The residue that stands out at this site is a tryptophan, a broad aromatic surface in a loop of Immunity protein 26 from Paenibacillaceae. The sequence used here may be one domain of that protein. The structures and the binding outcomes below are all computed, and none has been tested in the laboratory.

Target sequence: MGISKKNRRKIIRQGKVFYWYVNPDYDDAGKIKVHILSEDKKFIVAYEIGQVSRMGKSPYLVVIGQEFNGYSLQRTGYIRAWTPAWDDFPATPLLVGKIIDWCYSEKQEIVLVDWKGELISGV

Starting binder sequence: DEEREARRMMSDLRMLFDLAKESDPEEMETVYQTFLSLRKSFGLEGVTDKRVGSLLQRIITFLAENR

The predicted pose of the binder on its target:
């Protein structure tokens, strides 16, 4: 399923243009994800909305693209990292801005999880 | 469950492929490199769903030929 440019919202952060859109995942009980991508396609992330209030675990973000500060290992791409506990329901421009800002912020420690949301040792 | 995760991964791969198809040459090169990185990451994470692997490889092959 392709993404229509008409369904993308625009936001300017970090001096760069980003687009974002929100889609339900009907295969997973209608869970809603926000995708955020930079205009140059180097930054691409996905975040499931409502993790903070619903899950028994720390929320996490999927980093699909190659641009992510504090993580530049040879195995980059499609990693899952714990995020701060944002007010993450519903998807809003404010939330999108916080996600972008955190992704580009300097971080002292990145906690990686697997597809189940469980910790991965040794990255 | 594993089936739902595989479907989510394939959905993300298709989305990324759609982005590559709408990209100019420099952007397409960036997306192509992202797919190569995904292949490496999936191998390291032990992703074994054959549909995910097959889709990823077909996309990489297509982009290598058209970038």
């Amino acid at each position: 399923m392709g993404i229509s440019k008409k369904n993308r919202r625009k936001i300017i952060r970090q001096g760069k243009v980003f687009y974002w859109y929100v889609n339900p995942d009907y295969d997973d009980a209608g869970k809603i994800k926000v995708h955020i991508l930079s205009e140059d396609k180097k930054f691409i992330v996905a975040y499931e909305i409502g993790q903070v209030s619903r899950m028994g675990k720390s929320p996490y973000l999927v980093v699909i693209g190659q641009e992510f500060n504090g993580y530049s290992l040879q195995r980059t791409g499609y990693i899952r990292a714990w995020t701060p506990a944002w007010d993450d329901f519903p998807a809003t421009p404010l939330l999108v801005g916080k996600i972008i800002d955190w992704c580009y912020s300097e971080k002292q420690e990145i906690v990686l999880v697997d597809w189940k949301g469980e910790l991965i040792s040794g990255v | 469950d594993e089936e739902r995760e595989a479907r989510r991964m394939m959905s993300d791969l298709r989305m990324l492929f759609d982005l590559a198809k709408e990209s100019d040459p420099e952007e397409m090169e960036t997306v192509y490199q992202t797919f190569l990185s995904l292949r490496k990451s999936f191998g390291l994470e032990g992703v074994t769903d054959k549909r995910v692997g097959s889709l990823l490889q077909r996309i990489i092959t297509f982009l290598a030929e058209n970038r």

The tryptophan is Trp115. The site also offers a second aromatic, Tyr78, and a greasy strand region that includes Leu37, Ile44 and Val45. Charge surrounds these: Arg8, Lys33, Lys41 and Arg80 are basic, while Asp27 and Asp28 are acidic.

The binder was a 67-residue minibinder that met this surface with two helices. On helix 1, Glu2 and Glu5 packed on Trp115, Arg4 and Arg8 paired with Asp28, and Asp12 hydrogen-bonded to Tyr78. On helix 2, Glu27 paired with Lys41, and Leu38 and Phe42 packed on Tyr78. Each candidate below was compared with the working design of the moment.

### D12R with L38G

This candidate changed Asp12 on helix 1 and Leu38 on helix 2, and was predicted to be strongly deleterious. Asp12 had packed on the target's Ile64 and Tyr78 and hydrogen-bonded to Tyr78; Leu38 had packed on Gly77 and Tyr78. The model found no reliable placement for the edited binder, so the two edits cannot be separated. Arginine may have suited a site already rich in basic residues poorly. The working design stayed as it was.

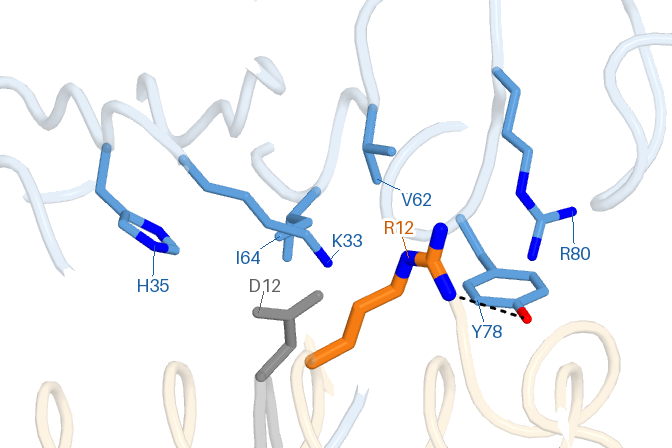
Close-up of D12R, with the old side chain in gray, the new one in orange and the target's Lys33, His35, Val62, Ile64, Tyr78 and Arg80 in blue. The close-ups each come from a single predicted structure, whose polar contacts are dashed; the text follows the consensus of the predictions, so the two can differ.

### S41K

Ser41 on helix 2 became lysine, and the candidate ranked lower than the working design, which was kept. The serine side chain had hydrogen-bonded to the backbone of the target's Gly77. Lysine packed on Gly77 without that bond. Elsewhere, Glu45 lost its salt bridge with Arg80, and contact with Trp115 passed from Glu2 to Arg4. The lost hydrogen bond probably contributed.

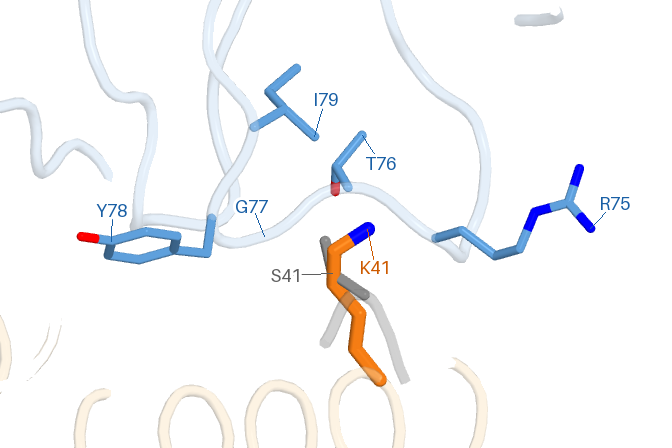
Close-up of S41K beside the target's Arg75, Thr76, Gly77, Tyr78 and Ile79.

### D12L with T30D

Here Asp12 became leucine and Thr30, on helix 2, became aspartate. Predicted binding was greatly reduced, and neither edit was carried forward. Asp12 had its packing and hydrogen bond at Tyr78; Thr30 had packed on the target's Lys41 and Lys42. Once again no dependable pose emerged, so there were no new contacts to interpret. Leucine cannot replace aspartate's polar interaction with Tyr78, which may be part of the cost.

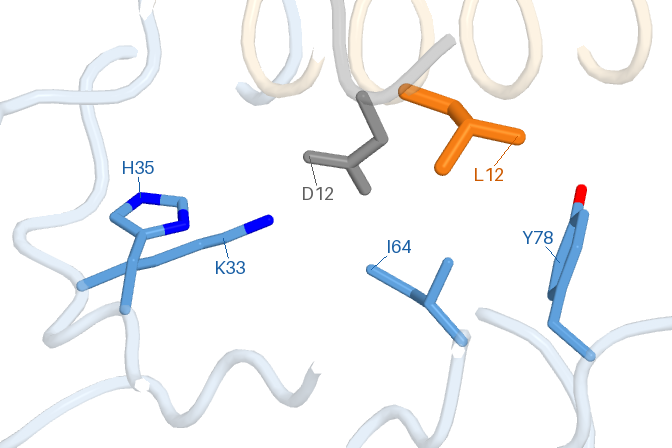
Close-up of D12L with the target's Lys33, His35, Ile64 and Tyr78.

### E5A with L44F

Glu5 on helix 1 was cut back to alanine while Leu44 on helix 2 became phenylalanine. The pair underperformed in silico, and the working design stood. Glu5 had formed a salt bridge with the target's Arg80 and packed on Trp115; alanine kept only the packing. Position 44 had no steady target contact before or after. Glu2 also lost Trp115, and Thr30 lost Lys41. The missing salt bridge may have mattered, but the pairing leaves this open.

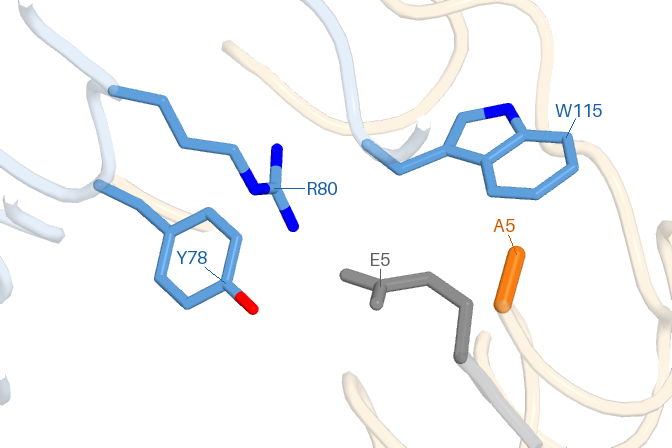
Close-up of E5A with the target's Tyr78, Arg80 and Trp115.

### L38M

Leu38 on helix 2 became methionine, and this candidate outperformed the working design in silico, so L38M was carried forward. Methionine still packed on Tyr78 but gave up Gly77. On helix 1, Arg8 now packed on Trp115 and hydrogen-bonded to its backbone, while Glu5 lost its salt bridge with Arg80. The new Arg8 contacts may have helped, though the exchange of contacts does not settle the matter.

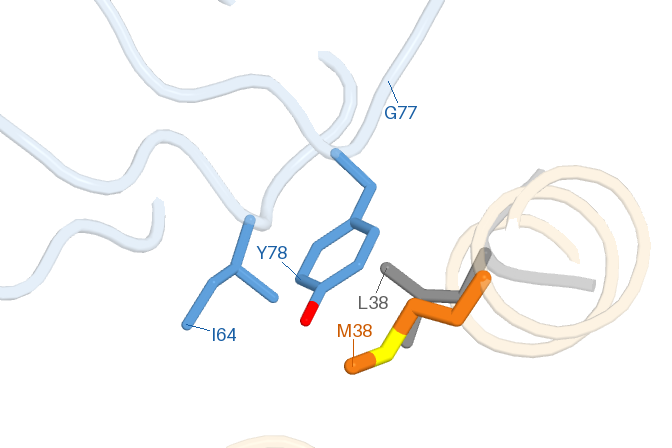
Close-up of L38M with the target's Ile64, Gly77 and Tyr78.

### M9A with E22R

Both edits fell on helix 1: Met9 became alanine and Glu22 became arginine. The candidate was predicted to be deleterious and was set aside. Met9 had made only light contact with Tyr78, whereas Ala9 packed on Trp115. Glu22 had formed salt bridges with the target's Lys5 and Arg8; Arg22 made only a hydrogen bond from its backbone to Lys41. The whole binder also moved, and Arg8 lost its salt bridge with Asp28. Reversing the charge at position 22, among basic residues, is a plausible contributor.

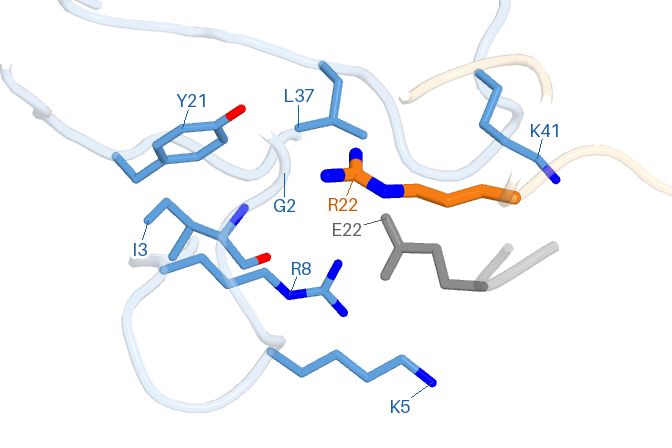
Close-up of E22R with the target's Gly2, Ile3, Lys5, Arg8, Tyr21, Leu37 and Lys41.

### E27K

Glu27 on helix 2 was replaced by lysine, with a large predicted loss, and the working design was retained. The glutamate had packed on the target's Lys41 and formed a salt bridge with it. Lysine touched more of the surface, reaching Glu39 and Asp40 as well as Lys41, yet ranked far lower. The likely reason is charge: an attraction to Lys41 was replaced by a repulsion.

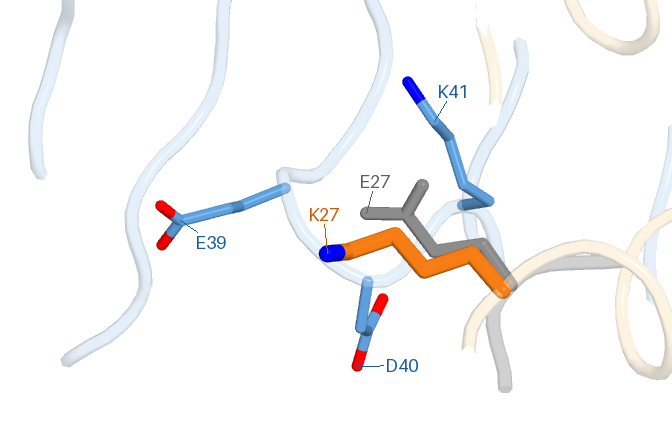
Close-up of E27K with the target's Glu39, Asp40 and Lys41.

### E5Q

Glu5 on helix 1 became glutamine, and the edit was predicted to be neutral; it was not adopted. In the working design Glu5 packed on Trp115 but no longer had a salt bridge with Arg80. Glutamine kept the same packing. Elsewhere, Arg80 exchanged a salt bridge with Asp12 for one with Glu45. With no charge pair left to lose at position 5, a neutral side chain of similar size was probably an even trade.

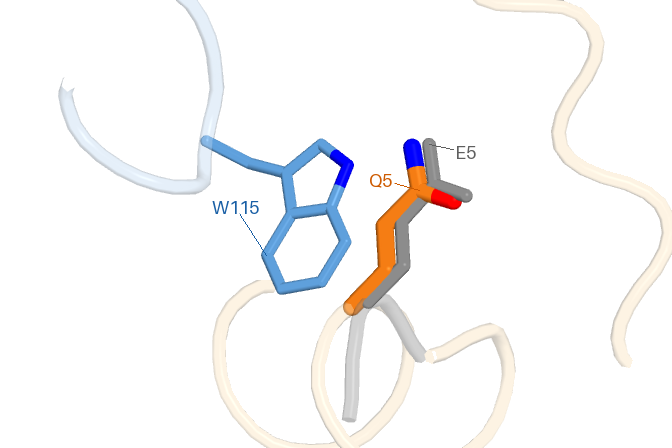
Close-up of E5Q with the target's Trp115.

### M15Y

Met15 on helix 1 became tyrosine. Predicted binding improved, and M15Y joined the working design. Methionine had packed on the target's His35, Ile44 and Ile64. Tyrosine kept those contacts, added Val45 and Ala46, and its side chain hydrogen-bonded to the backbone of Ile36 and Val45. Arg8 lost its packing on Trp115, while Glu22 gained a salt bridge with Lys41. A large aromatic side chain with a polar end seems well matched to this greasy strand region and its exposed backbone.

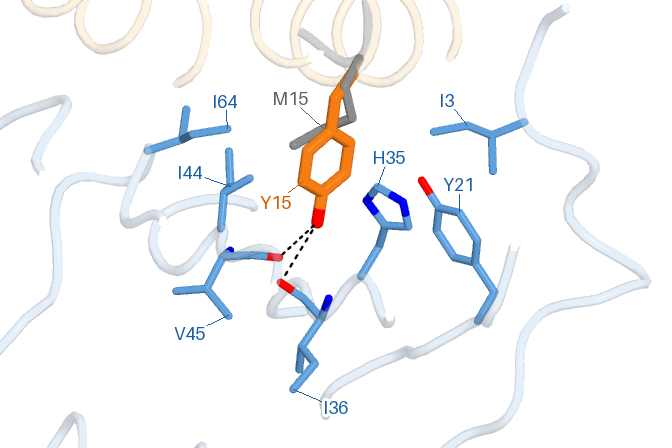
Close-up of M15Y with the target's Ile3, Tyr21, His35, Ile36, Ile44, Val45 and Ile64.

### V31D with T34Q

On helix 2, Val31 became aspartate and Thr34 became glutamine. The result ranked far lower, leaving the working design unchanged. Val31 had packed on Lys41 and Thr34 on Ile64. In a shifted pose, Asp31 only brushed the target's Gln66, and Gln34 packed on that same residue. Arg4 and Glu5 gained salt bridges with Asp28 and Arg80, but these did not rescue the prediction. Losing the contact with greasy Ile64 may have hurt, though neither edit can be blamed alone.

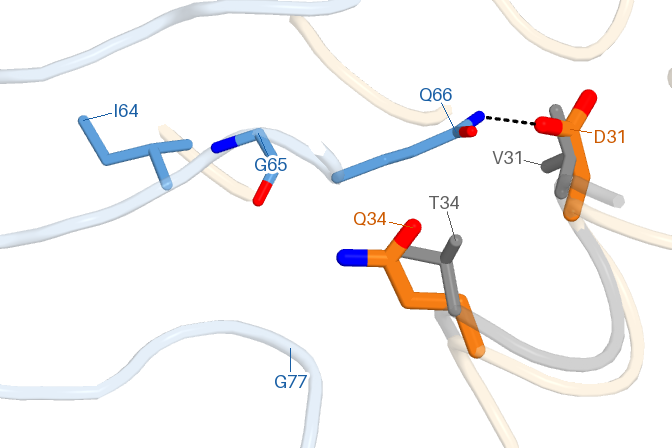
Close-up of V31D and T34Q, the old binder laid onto the new pose, with the target's Ile64, Gly65, Gln66 and Gly77.

### D12S with E45A

Asp12 on helix 1 became serine and Glu45 on helix 2 became alanine, a combination predicted to be strongly deleterious. The working design was kept. Ser12 still packed on Tyr78 but lost Ile64 and the hydrogen bond to Tyr78. Glu45 had only grazed the target's Arg75, and Ala45 had no steady contact. Arg8 lost its hydrogen bond to the Trp115 backbone and came near Arg80. Removing two acids near basic residues may have been costly, but the shares are unknown.

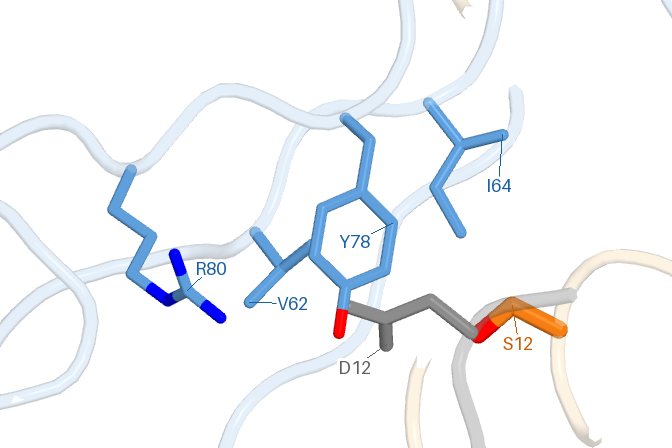
Close-up of D12S with the target's Val62, Ile64, Tyr78 and Arg80.

### E22W with T34L

Glu22 on helix 1 became tryptophan and Thr34 on helix 2 became leucine. Predicted binding dropped sharply, and both edits were discarded. Glu22 had packed on the target's Lys5 and Lys41 and formed salt bridges with Arg8 and Lys41; Thr34 had packed on Ile64. The model could not place this binder with confidence. Tryptophan lacks the negative charge that had answered those basic residues, a possible part of the failure.

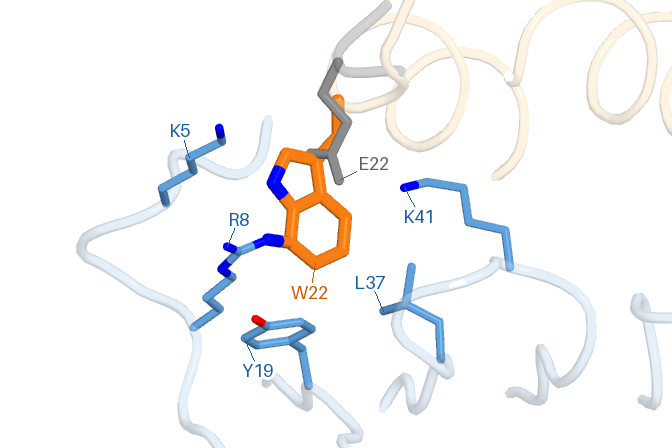
Close-up of E22W with the target's Lys5, Arg8, Tyr19, Leu37 and Lys41.

### L19I with K40R

Leu19 on helix 1 became isoleucine and Lys40 on helix 2 became arginine. Together they ranked higher than the working design, and both were carried forward. Ile19 packed on the same target residues as before: Leu37, Lys41 and Ile44. Arg40 lightly touched Gln74 and Thr76, where lysine had no steady contact. Glu22 meanwhile lost its salt bridge with Lys41. These modest changes do not clearly explain the gain or show which edit supplied it.

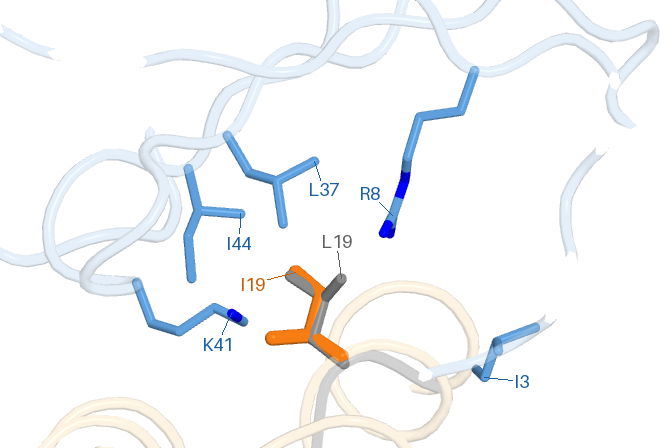
Close-up of L19I with the target's Ile3, Arg8, Leu37, Lys41 and Ile44.

### S11Y with M38W

Ser11 on helix 1 became tyrosine and Met38 on helix 2 became tryptophan. The candidate fell far below the working design in silico and was dropped. Ser11 had hydrogen-bonded to the target's Asp25; Tyr11 packed on His35 instead. Trp38 kept Ile64 and Tyr78, added Gly77 and hydrogen-bonded to the Ile64 backbone. Despite those local gains, the pose moved and Arg8 lost its packing on Asp28. The added bulk may have forced that shift.

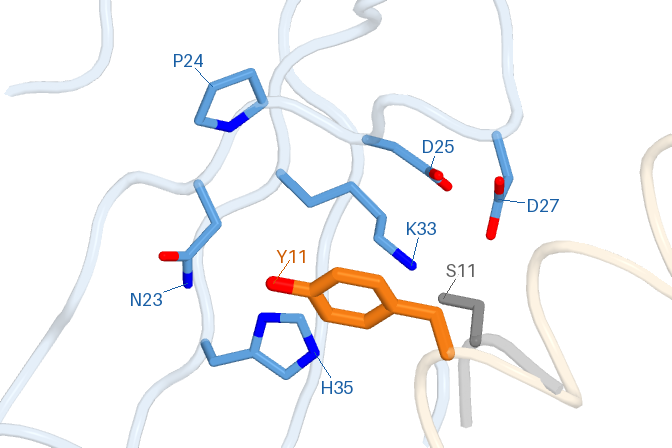
Close-up of S11Y with the target's Asn23, Pro24, Asp25, Asp27, Lys33 and His35.

### E22D with Q33D

Glu22 on helix 1 was shortened to aspartate, and Gln33 on helix 2 also became aspartate. Predicted binding was essentially unchanged, so the working design remained. Asp22 kept the salt bridge with the target's Arg8 but lost packing on Gly2. Position 33 lightly touched Gln66 in both versions. Keeping an acid at position 22 probably preserved what mattered there.

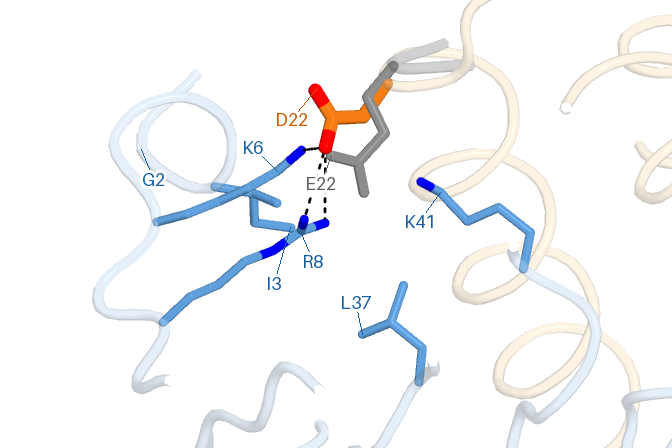
Close-up of E22D with the target's Gly2, Ile3, Lys6, Arg8, Leu37 and Lys41.

### R7T

Arg7 on helix 1 became threonine, and the edit was predicted to be deleterious; arginine stayed. Arg7 had touched the target's Tyr26 and Asp27 only lightly. Thr7 hydrogen-bonded to the Asp27 backbone, and Arg14 packed on Asp27, yet the candidate still ranked lower. The contacts alone do not account for this. Loss of a positive charge near acidic Asp27 is one possible reason.

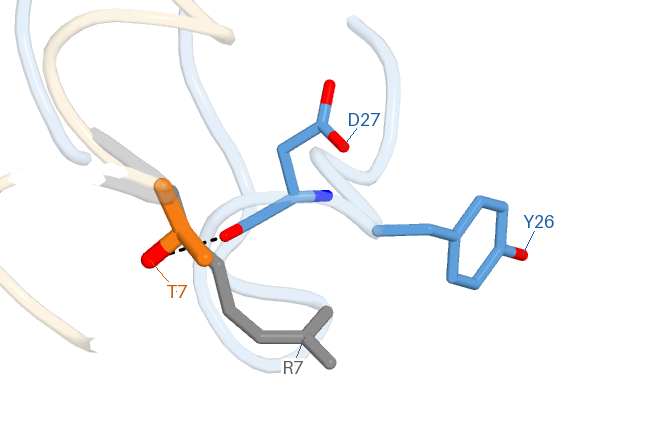
Close-up of R7T with the target's Tyr26 and Asp27.

### The final design and what the site wants

The best design overall carried L38M, M15Y, L19I and K40R, and was predicted to far outperform the starting binder.

Final binder sequence: DEEREARRMMSDLRYLFDIAKESDPEEMETVYQTFLSMRRSFGLEGVTDKRVGSLLQRIITFLAENR

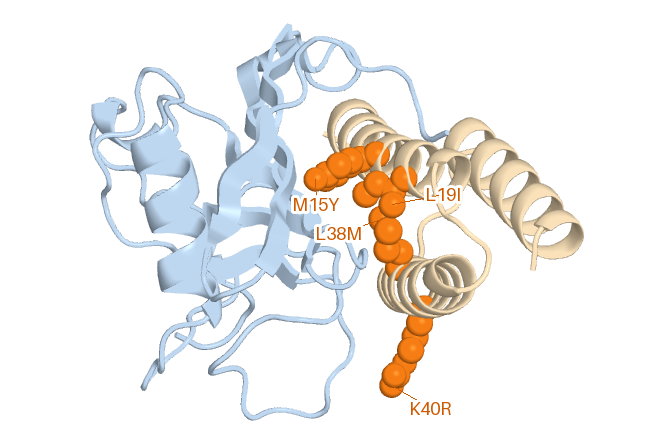
The whole final complex, with the target in pale blue, the binder in pale orange and the side chains that differ from the start shown as orange spheres.

The predictions favor a binder that covers the greasy strand region and answers the surrounding charges. Position 15 is the clearest opportunity: tyrosine reaches His35, Ile44, Val45, Ala46 and Ile64 and hydrogen-bonds to the backbone. Position 19 suits a branched greasy residue; isoleucine was favored there, but only together with arginine at 40.

Around Tyr78, methionine at 38 was favored over leucine. Glycine and tryptophan both appeared in failed pairs, which hints at a medium-sized, flexible side chain without proving it. Aspartate at 12 looks worth keeping, since arginine, leucine and serine all came with large predicted losses, though always beside a second edit. Serine at 41 was favored over lysine.

Against the basic patch, glutamate at 27 should stay acidic, as lysine alone brought a large predicted loss. Position 22 also appears to want an acid: aspartate was tolerated, while arginine and tryptophan sat in losing pairs. On the acidic side, arginine at 7 was favored over threonine, and Arg8, never varied, contacts both Asp28 and Trp115 in the final model. Position 5 tolerates glutamine while it packs on Trp115.

Avoid placing positive charge against Lys41, and be wary of polar replacements at 31 and 34 or added bulk at 11 and 38, where the evidence comes from paired edits. New contacts alone are not a safe guide: several candidates gained some and still ranked lower.